Recognition of a DUF4136 domain-containing protein by a nanobody

The target was a DUF4136 domain-containing protein from Sphaerotilaceae: MLFRRLFLIALASSLAACAQAPTQRLAATAQAVKSVRVYAWSNHDPALTAPARDQFVETLRRNGLTSTGVIELPRPLANPKALESLWAERPTDGATHALVLTRQFEQTQGGMRYIRYEAVLWDPATRQLVWLGTLASAASHDPLQTGPRAAHDAAKRAEQLAADLLRGLERDGFFTLSGQAPRDAKGEPIGPTWLPLELR

The starting binder was a nanobody (VHH): EVQLVESGGGLVQPGGSLRLSCAASGRTFRTYTIGWFRQAPGQEREFVALIGPGGLFIDYSDSAKGRFTISRDNAKNTVYLQMNSLKPEDTGVYFCAAAKAFSDNYDYWGQGTQVTVSS

Folding the sequences together gives this model.
């Protein structure tokens, strides 16, 4: 009890210099998205590889956004034709939009280690990018190291990334949460990953 | 209208490293593909690397692969080119340029920053 209260106090004091991850709608009007196919260049980030990527997919599905899975990219896409070719490989999985996640920087601030992803929502019907977002995860230790503690934290980071995605999509009109926050498997709210202003 | 300003050039010994920055004006920076190009004296401007919106696309010239890394920080409206294992052949003026998303036409160009690799 006391440890959790001290932890919450520390988080509250750091929020004075933090903000939610930025997003930007590119389409003139947003259309609700119910299903995505996720492509990720994660450079083997445990949060978006097996087994923790199942937590990312399940968190989306639990909160009303169907994901057909996370397809790992061995390298960044070179050009738009590469994306169109990847999309054409799975014409019947039911996804309506591509979500492409690209790992950015690992950065350290205030004793926390942040890994951020840029997220791009692509509409194959119009061949247009419709939304950009930043997804963030945080851990108090090296989030790319391996081992049992890293596996547990990878699952939590996967939930953080999914929750940031859902919030970003809702903020810009592409998705509607049924409640005030995305929920984990226990029905508890998944709080936003607050980024220090200098990391935004 | 997009304005681009390069920085980070300089004189470095062979095998050294430099990080170039391309700072851009405006919120629309996030929707642009940013390319790095270089030009040695008496030669045509040549492609080095590009990065698309959200890091969606990343490509390198054959000479840059394995030595250079392009990245972008949309919060700072900046694209970086980390250049490692520099060789005298990398000497030249480095320009950043911007193209609208999914366009191959770079409509906006910076003024360039000099990189000199010399012992």
């Amino acid at each position: 009890m006391l440890f959790r209260r001290l932890f919450l106090i520390a988080l509250a004091s750091s929020l004075a210099a933090c903000a939610q991850a930025p997003t930007q709608r590119l389409a003139a009007t947003a259309q609700a998205v119910k299903s995505v196919r996720v492509y990720a260049w994660s450079n083997h980030d445990p949060a978006l590889t097996a087994p923790a990527r199942d937590q990312f997919v399940e968190t989306l599905r639990r909160n009303g956004l169907t994901s057909t899975g996370v397809i790992e990219l061995p390298r960044p896409l070179a050009n738009p034709k590469a994306l169109e070719s990847l999309w054409a490989e799975r014409p019947t999985d039911g996804a309506t939009h591509a979500l492409v996640l690209t790992r950015q920087f690992e950065q350290t601030q205030g004793g926390m280690r942040y890994i951020r992803y840029e997220a791009v929502l692509w509409d194959p019907a119009t061949r247009q990018l419709v939304w950009l977002g930043t997804l963030a995860s945080a851990a108090s230790h090296d989030p790319l190291q391996t081992g049992p503690r890293a596996a547990h934290d990878a699952a939590k980071r996967a939930e953080q990334l999914a929750a940031d995605l859902l919030r970003g999509l809702e903020r810009d009109g592409f998705f509607t949460l049924s409640g005030q926050a995305p929920r984990d498997a226990k029905g508890e709210p998944i709080g936003p990953t607050w980024l220090p202003l200098e990391l935004r | 209208e997009v304005q681009l300003v390069e920085s980070g050039g300089g004189l470095v010994q062979p095998g050294g490293s430099l990080r170039l920055s391309c700072a851009a004006s405006g919120r629309t920076f996030r929707t642009y593909t940013i390319g790095w190009f270089r030009q040695a004296p008496g030669q045509e401007r040549e492609f080095v690397a590009l990065i698309g919106p959200g890091g969606l696309f990343i490509d390198y010239s054959d000479s840059a692969k394995g030595r250079f890394t392009i990245s972008r920080d949309n919060a700072k409206n900046t694209v970086y080119l980390q250049m490692n294992s520099l060789k005298p052949e990398d000497t030249g003026v480095y320009f950043c340029a911007a193209a609208k998303a999914f366009s191959d036409n770079y409509d906006y160009w910076g003024q360039g920053t000099q990189v000199t690799v010399s012992s």

The site combined a target loop, Pro76 to Pro80, and the adjoining helix with strands bearing nonpolar Val100, Val120, Trp122 and Leu129 and polar Thr102 and Glu118. The nanobody engaged it through all three complementarity-determining regions (CDRs). Residues are numbered sequentially along each chain, not by an antibody scheme. Nothing was measured: the structures were predicted, and every statement about binding was inferred from them. Each mutant was compared with the parent sequence, meaning the best design up to that point.

1. L56I altered a CDR2 leucine that lay against Leu83, Val100, Val120 and Leu129 of the target. The change was predicted to be deleterious. Ile56 kept Val120, met Glu118 and made a backbone hydrogen bond to Thr102, but lost the other nonpolar partners. Branching nearer the backbone probably suited this patch less well.

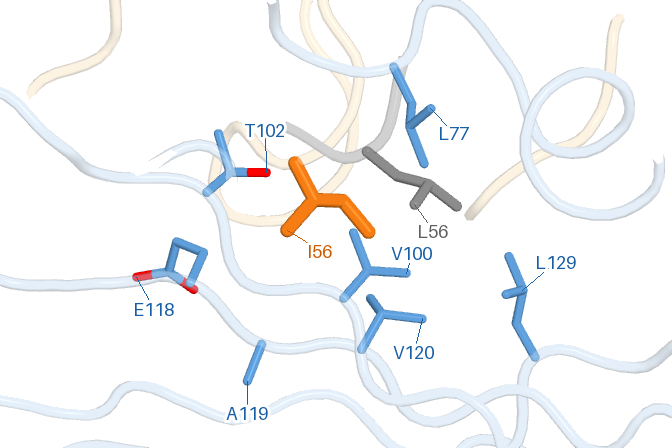
L56I, with the old side chain gray, the new one orange, and target residues including Val100, Thr102, Val120 and Leu129 blue. These views use one predicted model apiece and draw its polar contacts as dashes; the discussion ignores those that don't recur across predictions.

2. Binder Ile58, which rested on target Pro76 and shared a backbone hydrogen bond with Leu77, was replaced in I58T. The predicted effect was strongly deleterious, and the mutant could not be placed reliably on the target. The smaller, polar threonine may have covered the proline ring too poorly to support the backbone pairing.

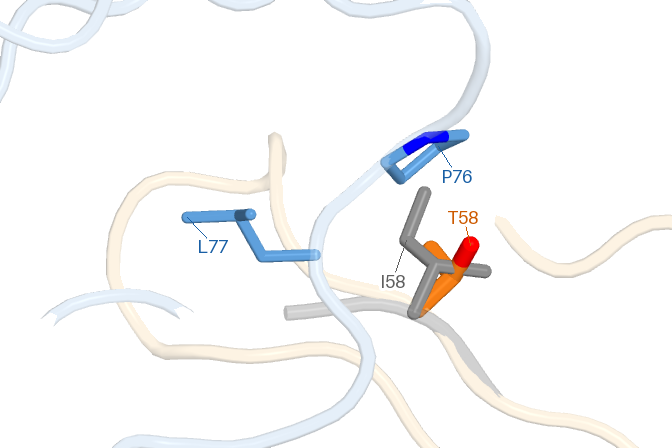
I58T laid onto the parent's pose, beside target Pro76 and Leu77.

3. L50I changed a CDR2 residue that only grazed target Ala78. This mutant was predicted to be strongly deleterious and gave no dependable binding geometry. So slight a contact did not explain the loss.

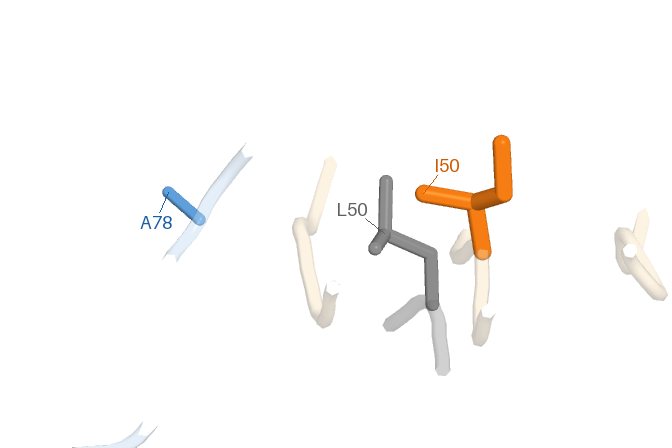
L50I with target Ala78.

4. L56F put an aromatic ring where the binder's leucine met target Leu83, Val100, Val120 and Leu129. The prediction was strongly deleterious, with no well-defined complex. Phenylalanine was probably too bulky; taken with L56I, this suggested that shape mattered here as well as hydrophobicity.

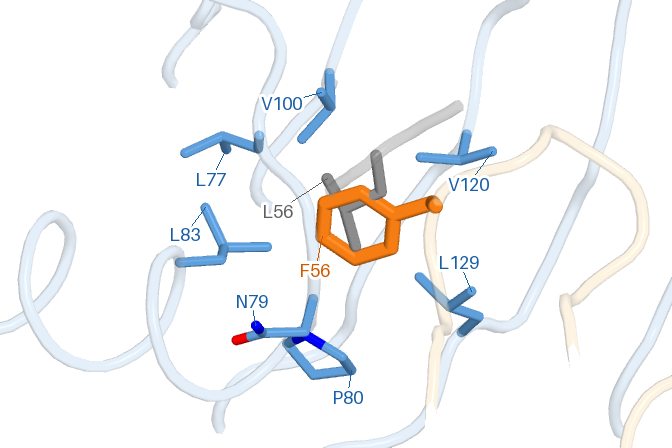
L56F among target residues including Leu83, Val100, Val120 and Leu129.

5. K100E/N105T changed two CDR3 residues, neither in steady contact with the target. The pair was predicted to be neutral and was not kept. The new residues also lacked lasting contacts, which may explain why a charge reversal was tolerated.

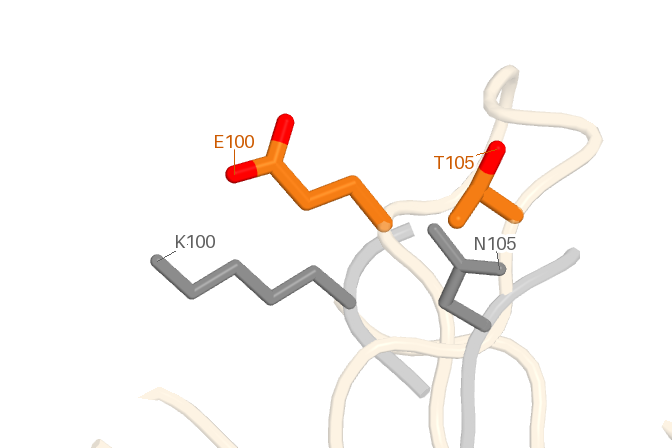
K100E/N105T, with no target residue near enough to be drawn.

6. In D59M, methionine replaced a CDR2 aspartate that sat against target Ala78. A strongly deleterious effect was predicted, and the binder's placement became uncertain. The alanine contact offered no clear reason, although aspartate may have helped to shape the binder locally.

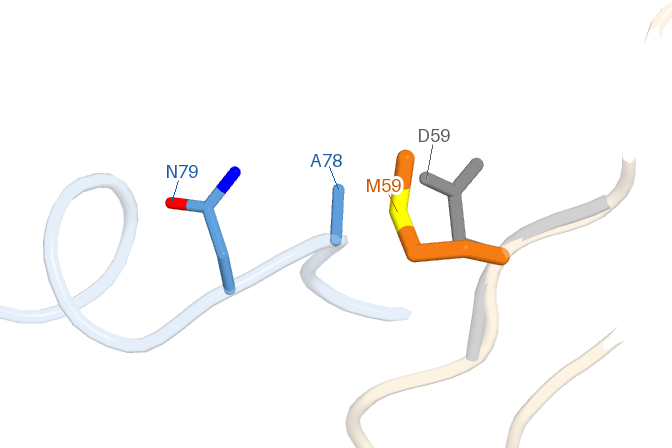
D59M superposed on the parent's pose, near target Ala78 and Asn79.

7. I58L returned to the binder residue that touched target Pro76 and paired with the Leu77 backbone. It was predicted to be neutral, and isoleucine stayed. Leu58 preserved both interactions, suggesting that this position needed a sizeable aliphatic group, however branched.

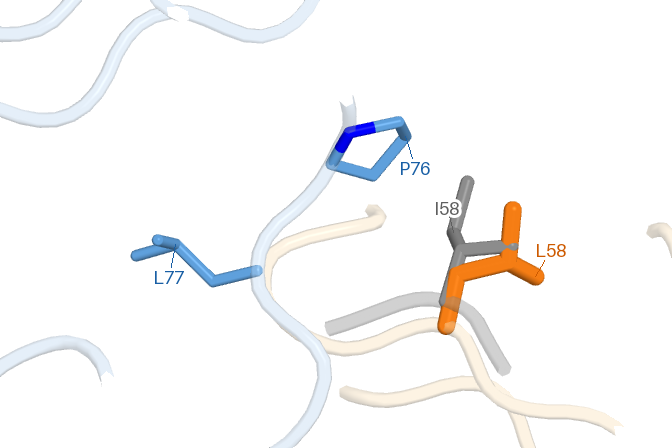
I58L beside target Pro76 and Leu77.

8. R30N/T31S altered CDR1, where Arg30 formed a salt bridge with target Glu118 and leaned on Leu132, while Thr31 touched target Leu26. Together the changes were predicted to be strongly deleterious. No reliable complex emerged. Loss of the salt bridge, of the threonine methyl group, or of both could have been responsible.

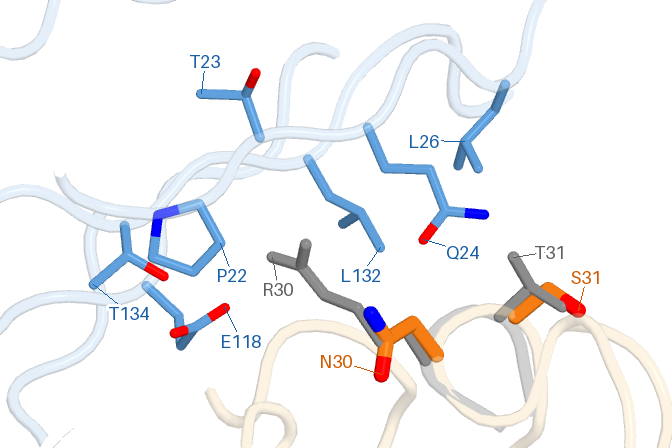
R30N/T31S laid onto the parent's pose, with target residues including Leu26, Glu118 and Leu132.

9. G55S/D104E changed a CDR2 glycine that made a backbone hydrogen bond to target Thr102, and a CDR3 aspartate with no steady target partner. The mutant was predicted to be beneficial and became the parent sequence. Ser55 kept the backbone bond, pressed against Thr102 and Glu118, and hydrogen-bonded to target Gln104 and Glu118. Binder Glu104 made no lasting contact. A hydroxyl among polar strand residues was the likelier source of the gain, but neither change was tested alone.

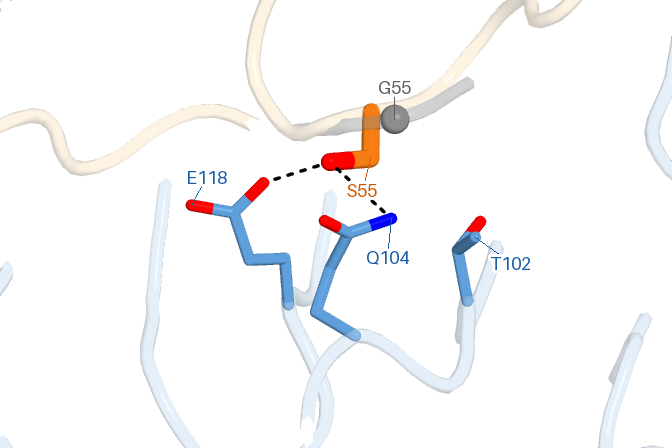
G55S with target Thr102, Gln104 and Glu118.

10. L56R/D59N replaced both the binder leucine on the target's nonpolar patch and the aspartate beside target Ala78. Predicted to be strongly deleterious, the combination left no trustworthy interface. Burying a long, charged side chain among valines and leucines was a plausible cost, though D59N may have contributed.

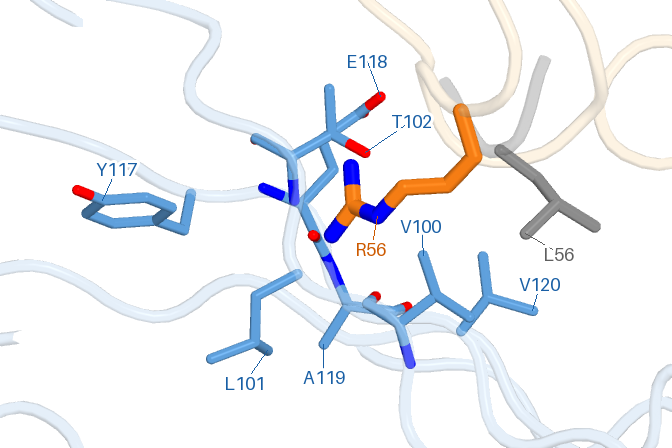
L56R superposed on the parent's pose, near target residues including Val100, Thr102, Glu118 and Val120.

11. R30N was made alone, in a parent sequence whose Arg30 now lay against target Gln24 and Leu132 without the Glu118 salt bridge. The change was predicted to be beneficial and was carried forward. Asn30 merely brushed the same residues, so new contacts did not explain the gain. Arginine may have become dispensable once binder Ser55 engaged Glu118. Mutant 8 differed both in background and in carrying T31S, so its loss could not be assigned to T31S alone.

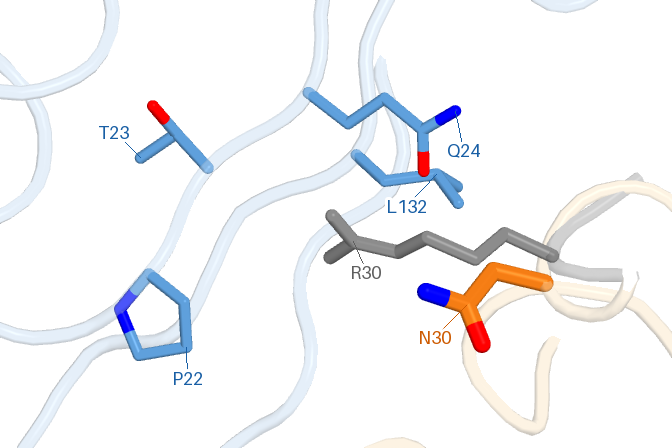
R30N near target Pro22, Thr23, Gln24 and Leu132.

12. N30Y/S55N enlarged two binder residues: Asn30, lightly touching target Gln24 and Leu132, and Ser55, hydrogen-bonded to target Thr102, Gln104 and Glu118. The predicted result was strongly deleterious, and the binding mode was unresolved. Asparagine may have crowded the polar cluster, or tyrosine may have been too large; the effects were not separated.

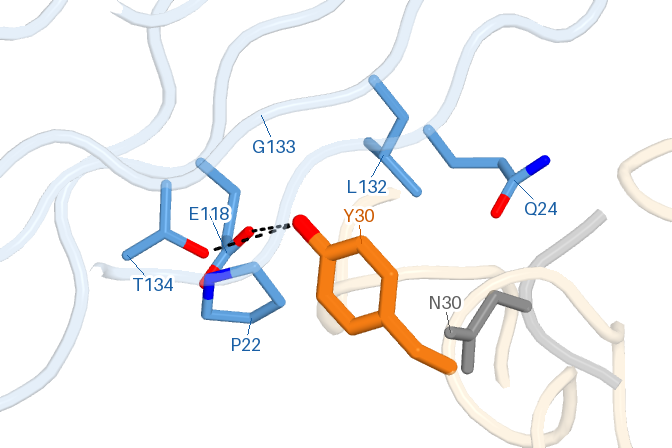
N30Y with target residues including Gln24, Glu118 and Leu132.

13. F57I removed the CDR2 ring that lay along target Leu77, Ala78, Asn79 and Pro80. It was predicted to be strongly deleterious. The nanobody adopted a different orientation, in which Ile57 only skimmed target Leu26, Leu129 and Leu132. The broad aromatic face had probably helped to fix the binder on the loop.

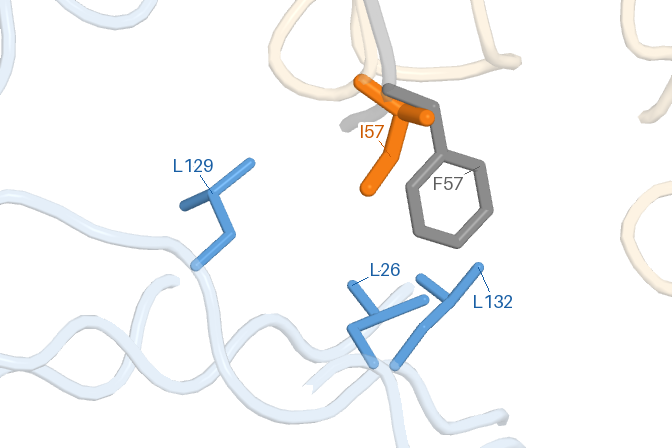
F57I with the old binder laid onto the new pose, near target Leu26, Leu129 and Leu132.

14. F102M removed the CDR3 ring that contacted target Pro80, Trp122 and Leu129. The prediction was beneficial, making this mutant the parent sequence. Met102 kept the same partners, so the contacts gave no clear explanation; a flexible nonpolar chain may have fitted among them more easily.

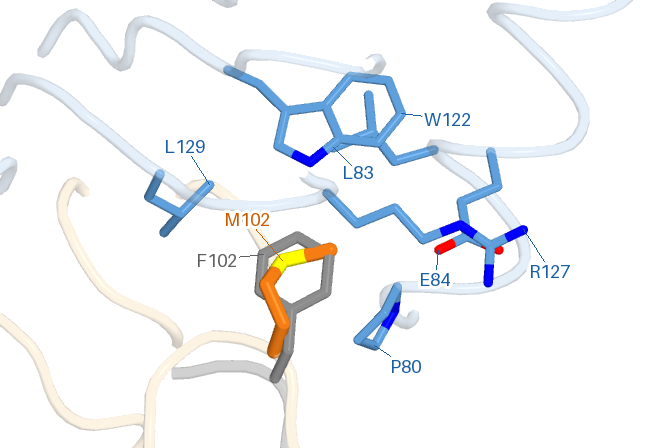
F102M among target residues including Pro80, Trp122 and Leu129.

15. N30L replaced binder Asn30, which by now hydrogen-bonded to target Gln24. The change was predicted to be neutral and was not adopted. Leu30 rested against Gln24, perhaps exchanging the hydrogen bond for packing of similar worth.

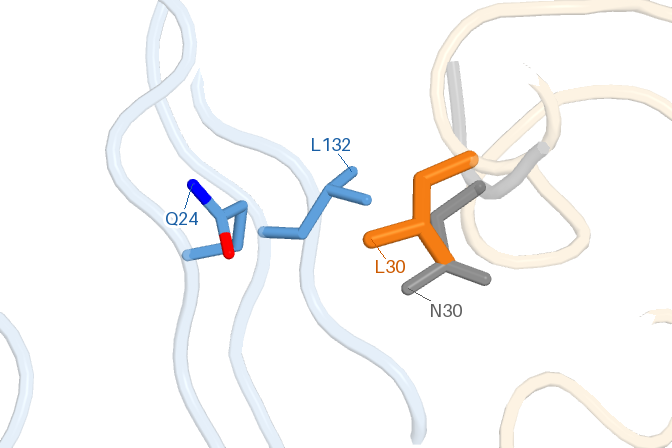
N30L beside target Gln24 and Leu132.

The best design, R30N/G55S/F102M/D104E, had a confidently modelled interface and was predicted to be far better than the start: EVQLVESGGGLVQPGGSLRLSCAASGRTFNTYTIGWFRQAPGQEREFVALIGPGSLFIDYSDSAKGRFTISRDNAKNTVYLQMNSLKPEDTGVYFCAAAKAMSENYDYWGQGTQVTVSS

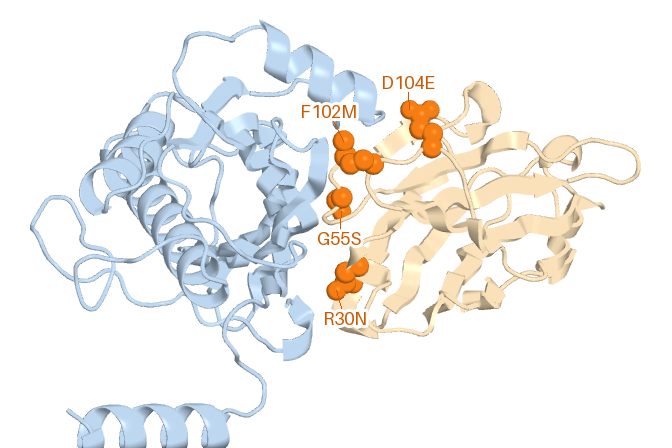
The final complex, with the target pale blue, the binder pale orange and the side chains changed by R30N/G55S/F102M/D104E as orange spheres.

The predictions favored an interface carried mainly by CDR2. It called for leucine at binder position 56 against target Val100, Val120 and Leu129, phenylalanine at 57 along the target loop, and isoleucine or leucine at 58, covering Pro76 and pairing with the Leu77 backbone. Serine at 55, gained together with D104E, supplied a small hydrogen-bonding group beside target Thr102 and Gln104. Elsewhere in the binder, methionine was preferred to phenylalanine at 102, and with Ser55 present, a medium-sized asparagine or leucine served at 30.

The predictions argued against a β-branched or aromatic residue at 56, isoleucine at 57 and threonine at 58. They also favored retaining binder Leu50 and Asp59 despite their modest contacts. Tyr30, Ser31, Asn55, Arg56 and Asn59 appeared only in deleterious double mutants, so each remained suspect without being individually to blame.